Substitutions in a minibinder against a Devosia alpha/beta hydrolase

An exposed leucine sits in this site on the Devosia alpha/beta hydrolase, with glutamates on one side and an alanine-rich stretch of helix on the other. The starting design, a 63-residue minibinder, laid two helices across it. All structures and binding effects described here were computed with a model, not measured.

Target sequence: MTTVLFIHSAGAQDPGEGSSALLENLRAALPDGMKLEAPLMPQPDNPEAELWIAACQSAITGIEDEFVIVGHSLGGSTVLQTLARFGLPVNLKGVVTLASPFWGAPGWEYAAYALPPEEATKLLQLPRLIMLLGDEDDTVTADHLDRYKAILPNAETKSLPGIDHEAAEAAPDILAAIGSIEGA

Starting binder sequence: QSKRVFSFKNRKEAQEELDKLEDKYYKLKKKKEKNPGSKEISKQMDDALDDYMKAHKIFLKMP

The binder's first helix set Glu22, Tyr25, Tyr26 and Lys29 against that leucine, Leu51, and its target neighbours Gln43, Glu48 and Glu50. The second followed the target helix from Glu50 to Gly62. Each step altered the parent sequence, meaning the best binder up to that point.

Step 1 changed tyrosine 25 to asparagine and leucine 49 to lysine, and the predicted effect was strongly negative. Both original residues had rested against target Glu50 and Leu51, one from each helix. The variant could not be placed reliably, perhaps because polar side chains cover a leucine poorly.

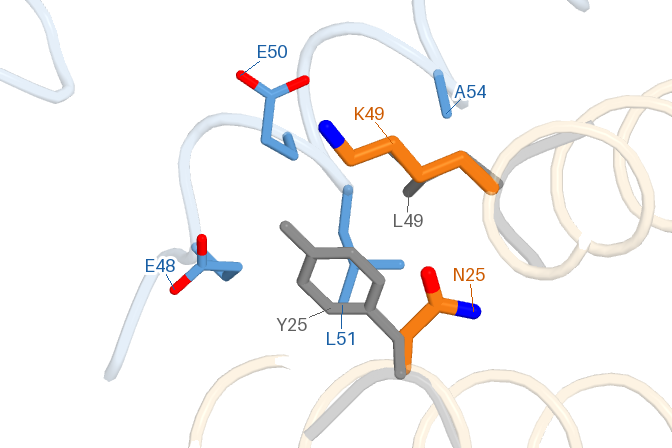
Tyrosine 25 to asparagine and leucine 49 to lysine, overlaid on the parent pose, with old side chains gray, new ones orange, and target Glu48, Glu50, Leu51 and Ala54 blue. The close-ups each come from a single predicted structure, whose polar contacts are dashed; the text counts only contacts that most of the models share.

Step 2, glutamate 22 to tyrosine with leucine 60 to phenylalanine, scored far below the parent sequence. Glu22 had hydrogen-bonded to target Gln43, while Leu60, on the second helix, had touched target Ala59. No dependable binding mode emerged, so crowding by the rings is only a guess.

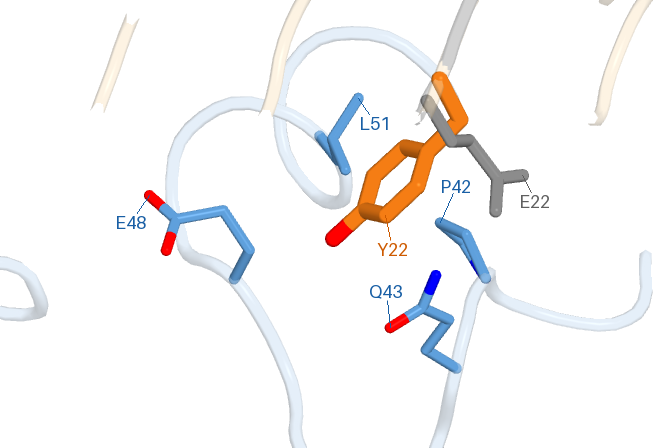
Glutamate 22 to tyrosine, overlaid on the parent pose near target Pro42, Gln43, Glu48 and Leu51.

In step 3, leucine 49 to glutamate and histidine 56 to lysine greatly reduced predicted binding. His56, on the second helix, had lain against target Ala55 and hydrogen-bonded to Ser58. The binder now sat differently, with neither new residue in lasting contact. A glutamate beside target Glu50 may have been repelled.

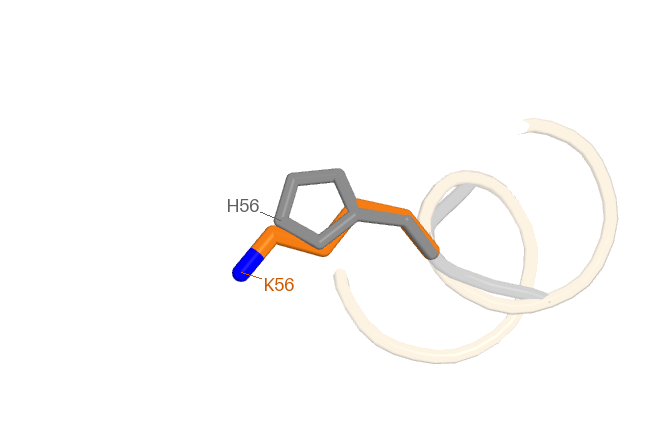
Histidine 56 to lysine, with the parent binder overlaid on the new pose.

Step 4 took tyrosine 25 to arginine and tyrosine 26 to phenylalanine, which was predicted to weaken binding sharply. Arg25 formed a salt bridge with target Glu48 and a hydrogen bond to Gln43, but Phe26 lost the tyrosine's hold on target Gln43, Glu48 and Leu51. The binder shifted, drawing its Tyr52 off target Ala54 and Ala55. The new polar contacts apparently did not repay the lost packing.

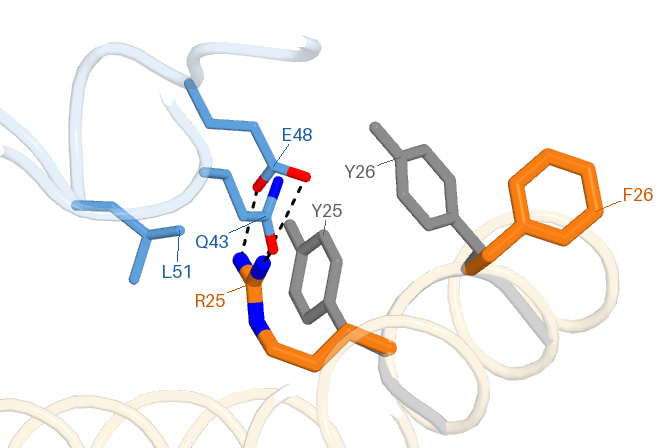
Tyrosine 25 to arginine and tyrosine 26 to phenylalanine near target Gln43, Glu48 and Leu51, with the parent binder overlaid on the new pose.

Step 5 changed lysine 12 to alanine and lysine 30 to alanine; the predicted effect was positive, and this became the parent sequence. Neither first-helix position had lasting contact with the target before or after, so contacts do not explain the gain. Alanine's preference for helices may have contributed.

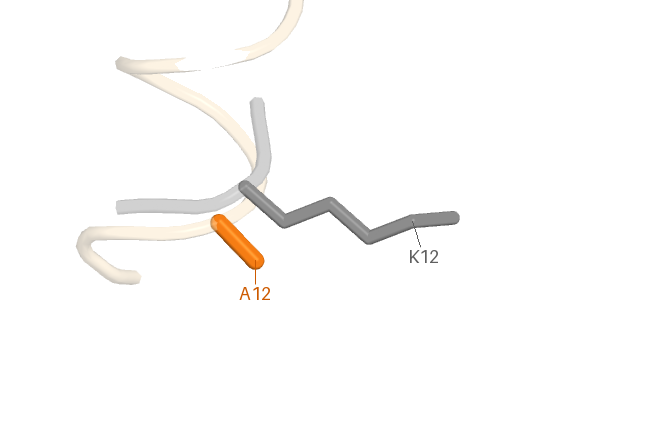
Lysine 12 to alanine in the binder.

Step 6, tyrosine 26 to histidine with histidine 56 to serine, scored far below the new parent. His26 kept the tyrosine's packing partners but hydrogen-bonded to target Gln43 instead of the Asn46 backbone, and binder Glu22 lost its bond to Gln43. Ser56 only grazed target Ala55 and Ser58, plausibly being too short to replace the ring.

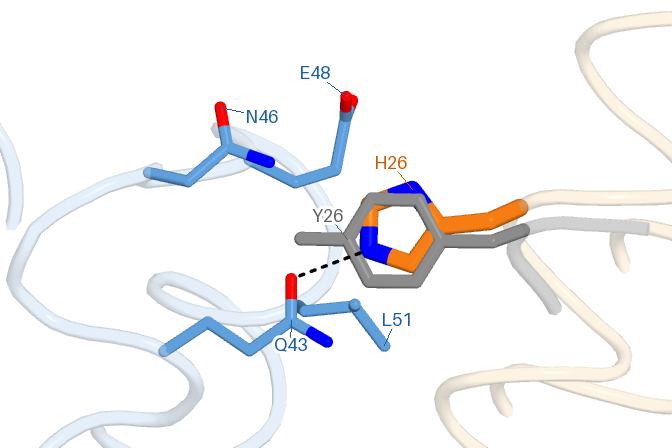
Tyrosine 26 to histidine beside target Gln43, Asn46, Glu48 and Leu51.

With lysine 27 to serine and asparagine 35 to aspartate in step 7, predicted binding was essentially unchanged, and the parent sequence stayed. These positions, in the first helix and a loop, did not engage the target in either form.

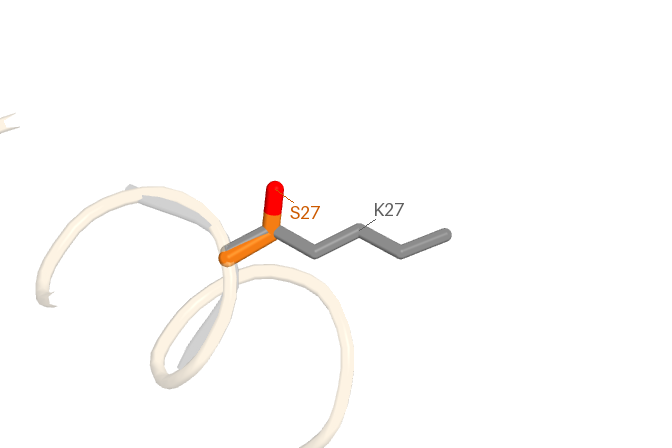
Lysine 27 to serine in the binder.

Step 8 paired tyrosine 52 to serine with leucine 60 to arginine, for a strongly negative predicted effect. From the second helix, Tyr52 had covered target Pro42, Leu51, Ala54 and Ala55, and Leu60 had met target Pro39 and Ala59. The variant found no convincing placement, probably because these nonpolar surfaces suit neither a small hydroxyl nor a charge.

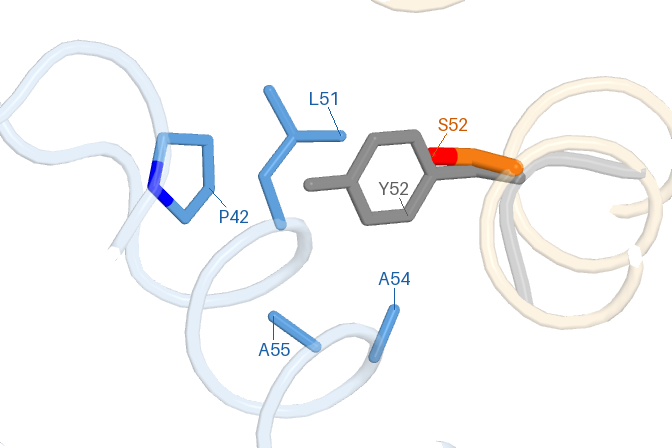
Tyrosine 52 to serine, overlaid on the parent pose near target Pro42, Leu51, Ala54 and Ala55.

In step 9, glutamate 22 to arginine and tyrosine 52 to methionine were predicted to weaken binding greatly. The pair reversed a charge beside target Pro42 and Gln43 and replaced the flat ring over the target's alanines with a flexible chain. The modelled complex was too uncertain to show which mattered.

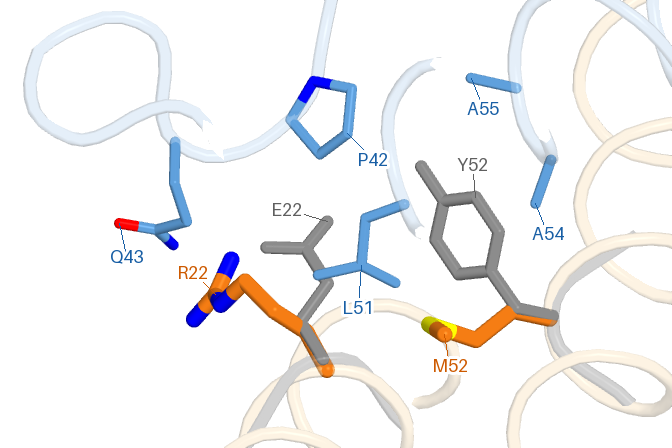
Glutamate 22 to arginine and tyrosine 52 to methionine, overlaid on the parent pose near target Pro42, Gln43, Leu51, Ala54 and Ala55.

Step 10, tyrosine 26 to leucine with lysine 27 to serine, scored above the parent sequence, and both were carried forward. Leu26 still met target Gln43, Glu48 and Leu51, though the hydrogen bond to the Asn46 backbone went, as did binder Lys61's contact with target Gly62. Position 26 therefore seemed able to do without a hydroxyl. Ser27 had been part of the neutral pair in step 7, which hints at the leucine, but neither was tested alone.

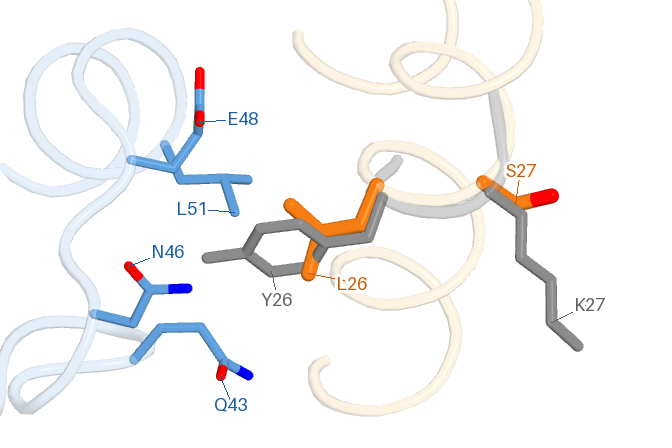
Tyrosine 26 to leucine and lysine 27 to serine, with target Gln43, Asn46, Glu48 and Leu51.

Step 11 changed glutamate 22 to aspartate and leucine 60 to isoleucine, and predicted binding was much reduced. The shorter Asp22 still bonded to target Gln43 but no longer reached Pro42 or Leu51, and Ile60 lost target Pro39. Binder Lys57 also gave up its hydrogen bond to the target's Thr61 backbone. Length and branching seem to matter even when the chemistry is conserved.

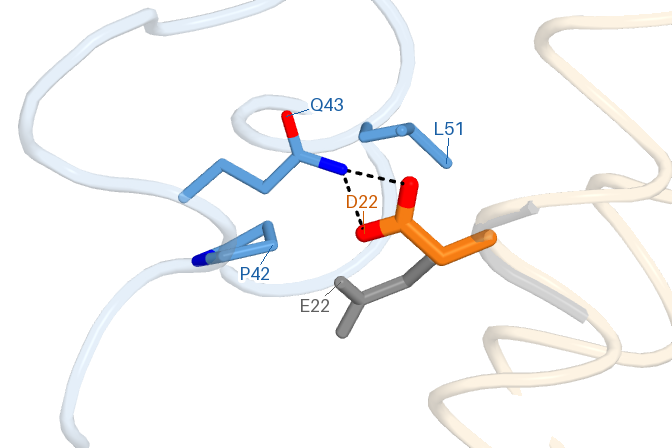
Glutamate 22 to aspartate beside target Pro42, Gln43 and Leu51.

For step 12, lysine 29 to arginine and leucine 60 to tryptophan, the predicted effect was negative. Arg29 preserved the salt bridge to target Glu48, and Trp60 added a contact with target Glu37. However, binder Glu22 left target Pro42 and binder Leu49 left target Leu51, suggesting that extra bulk at the edges disturbed the central fit.

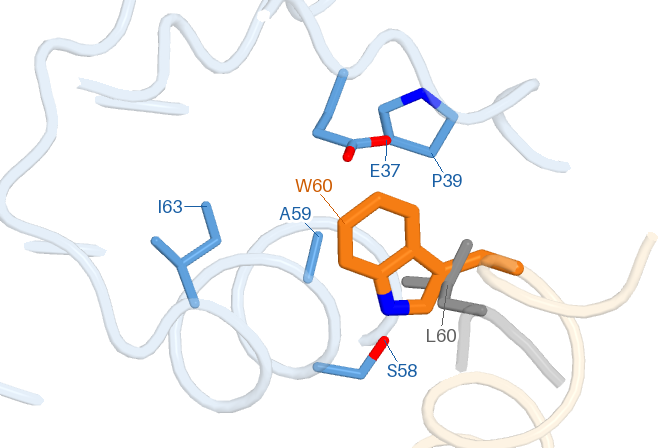
Leucine 60 to tryptophan among target Glu37, Pro39, Ser58 and Ala59.

Step 13 combined lysine 57 to threonine with leucine 60 to tyrosine and scored far below the parent sequence. Thr57 hydrogen-bonded to target Ser58, and Tyr60 to target Glu37, but the lysine's packing and backbone bond at target Thr61 disappeared. That long reach may have been worth more than the new bonds, or the ring may have fitted poorly.

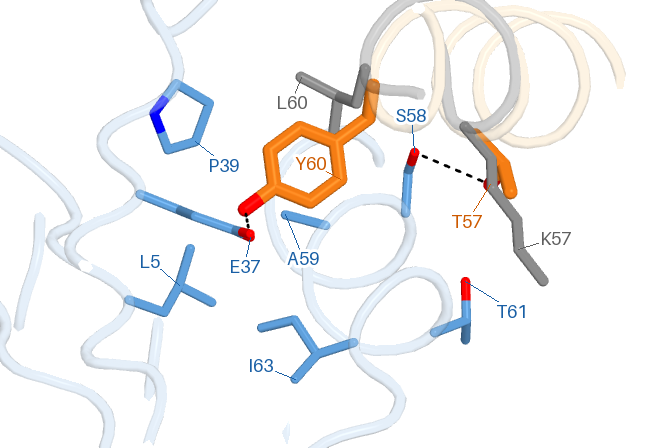
Lysine 57 to threonine and leucine 60 to tyrosine near target Glu37, Pro39, Ser58, Ala59 and Thr61.

In step 14, glutamate 22 to glutamine and leucine 49 to isoleucine left predicted binding about the same, and neither was kept. Ile49 met target Glu50 and Leu51 as leucine had. Gln22 retained target Leu51 but lost Pro42 and the hydrogen bond to Gln43, which suggests that bond was dispensable.

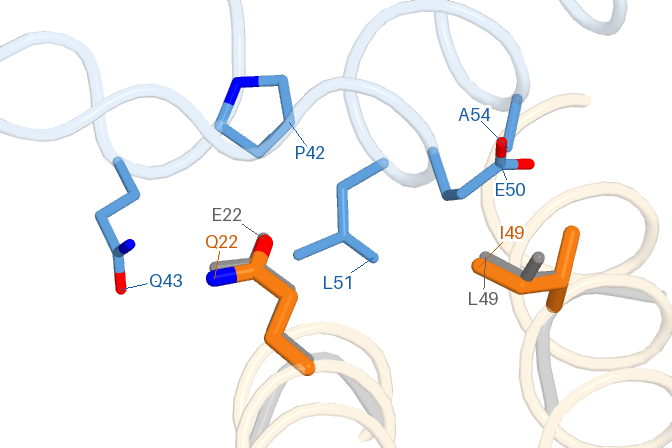
Glutamate 22 to glutamine and leucine 49 to isoleucine near target Pro42, Gln43, Glu50 and Leu51.

Step 15, glutamate 22 to isoleucine with alanine 48 to threonine, was predicted to strengthen binding and became the parent sequence. Ile22 lay against target Gln43 and Leu51 without a hydrogen bond, while position 48, on the second helix, stayed out of the interface. Binder Leu26 lost target Leu51, and binder Tyr52 lost target Pro42. A compact nonpolar neighbour may suit Leu51 better than a carboxylate does, though the two substitutions were not separated.

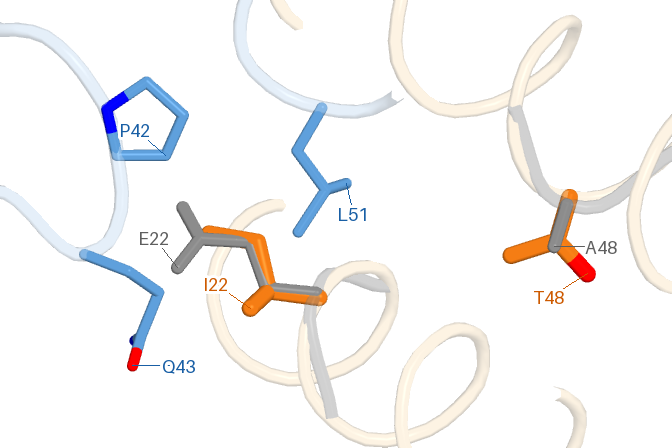
Glutamate 22 to isoleucine and alanine 48 to threonine, with target Pro42, Gln43 and Leu51.

Step 16 took lysine 29 to arginine and tyrosine 52 to tryptophan, with a strongly negative predicted effect. Arg29 kept the salt bridge to target Glu48 but not the packing against it. Trp52 added target Pro42 to Ala54 and Ala55, while binder Tyr25 lost target Glu50. These modest changes do not readily explain so large a drop.

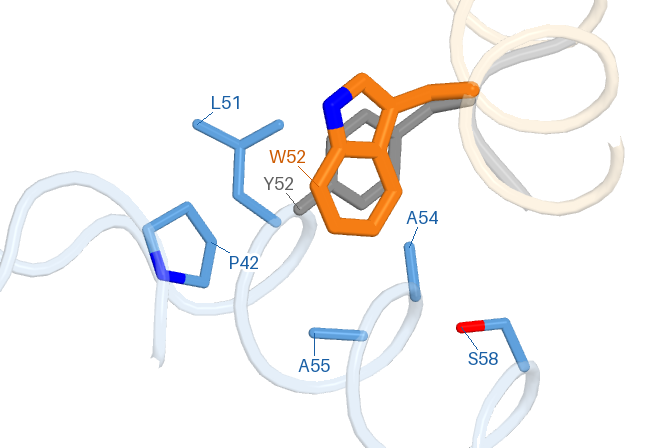
Tyrosine 52 to tryptophan among target Pro42, Leu51, Ala54, Ala55 and Ser58.

In step 17, tyrosine 25 to lysine and histidine 56 to isoleucine sharply reduced predicted binding. Tyr25 had spanned target Glu48, Glu50 and Leu51, and isoleucine cannot make histidine's hydrogen bond to target Ser58. No reliable complex emerged, so a positive charge near the glutamates apparently could not make up for losing the rings.

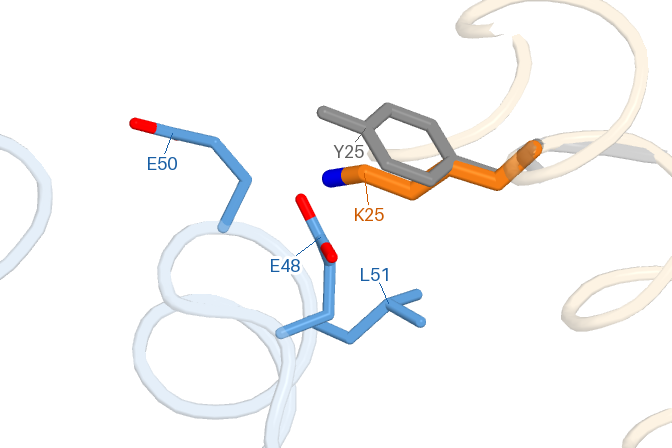
Tyrosine 25 to lysine, overlaid on the parent pose near target Glu48, Glu50 and Leu51.

The best design overall came from step 15. It carried Ala12, Ile22, Leu26, Ser27, Ala30 and Thr48, scored far above the starting design, and had a confidently predicted interface.

Final binder sequence: QSKRVFSFKNRAEAQEELDKLIDKYLSLKAKKEKNPGSKEISKQMDDTLDDYMKAHKIFLKMP

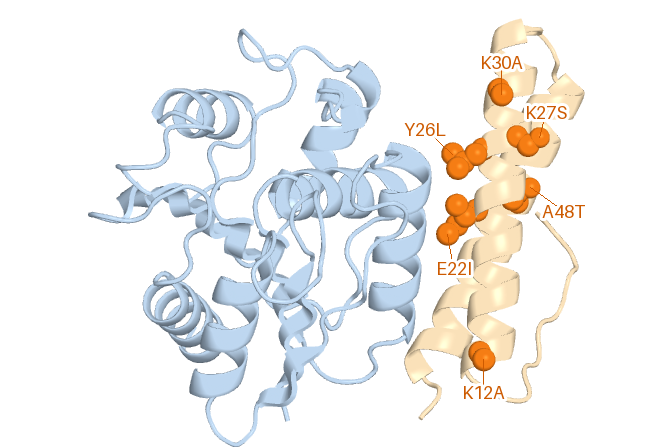
The final complex, with the target pale blue, the binder pale orange, and side chains that differ from the start as orange spheres.

The predictions favor a binder that surrounds target Leu51 and its neighbours with largely nonpolar side chains: isoleucine at 22, tyrosine at 25, leucine at 26, and leucine or a similar residue at 49, with Lys29 pairing with target Glu48. Along the second helix, they favor Tyr52 over target Ala54 and Ala55, His56 bonded to target Ser58, Lys57 reaching the target's Thr61 backbone, and Leu60 against target Pro39 and Ala59. Binder Met53 contacted target Ala54, Gln57, Ser58 and Phe86, but was never varied.

Because substitutions came in pairs, advice on single positions is tentative. The predictions argue against charges at 25 and 49, against replacing the rings at 25, 52 and 56, and against aromatic, charged or beta-branched residues at 60. Overall they favor preserving close packing over adding hydrogen bonds or salt bridges at its expense.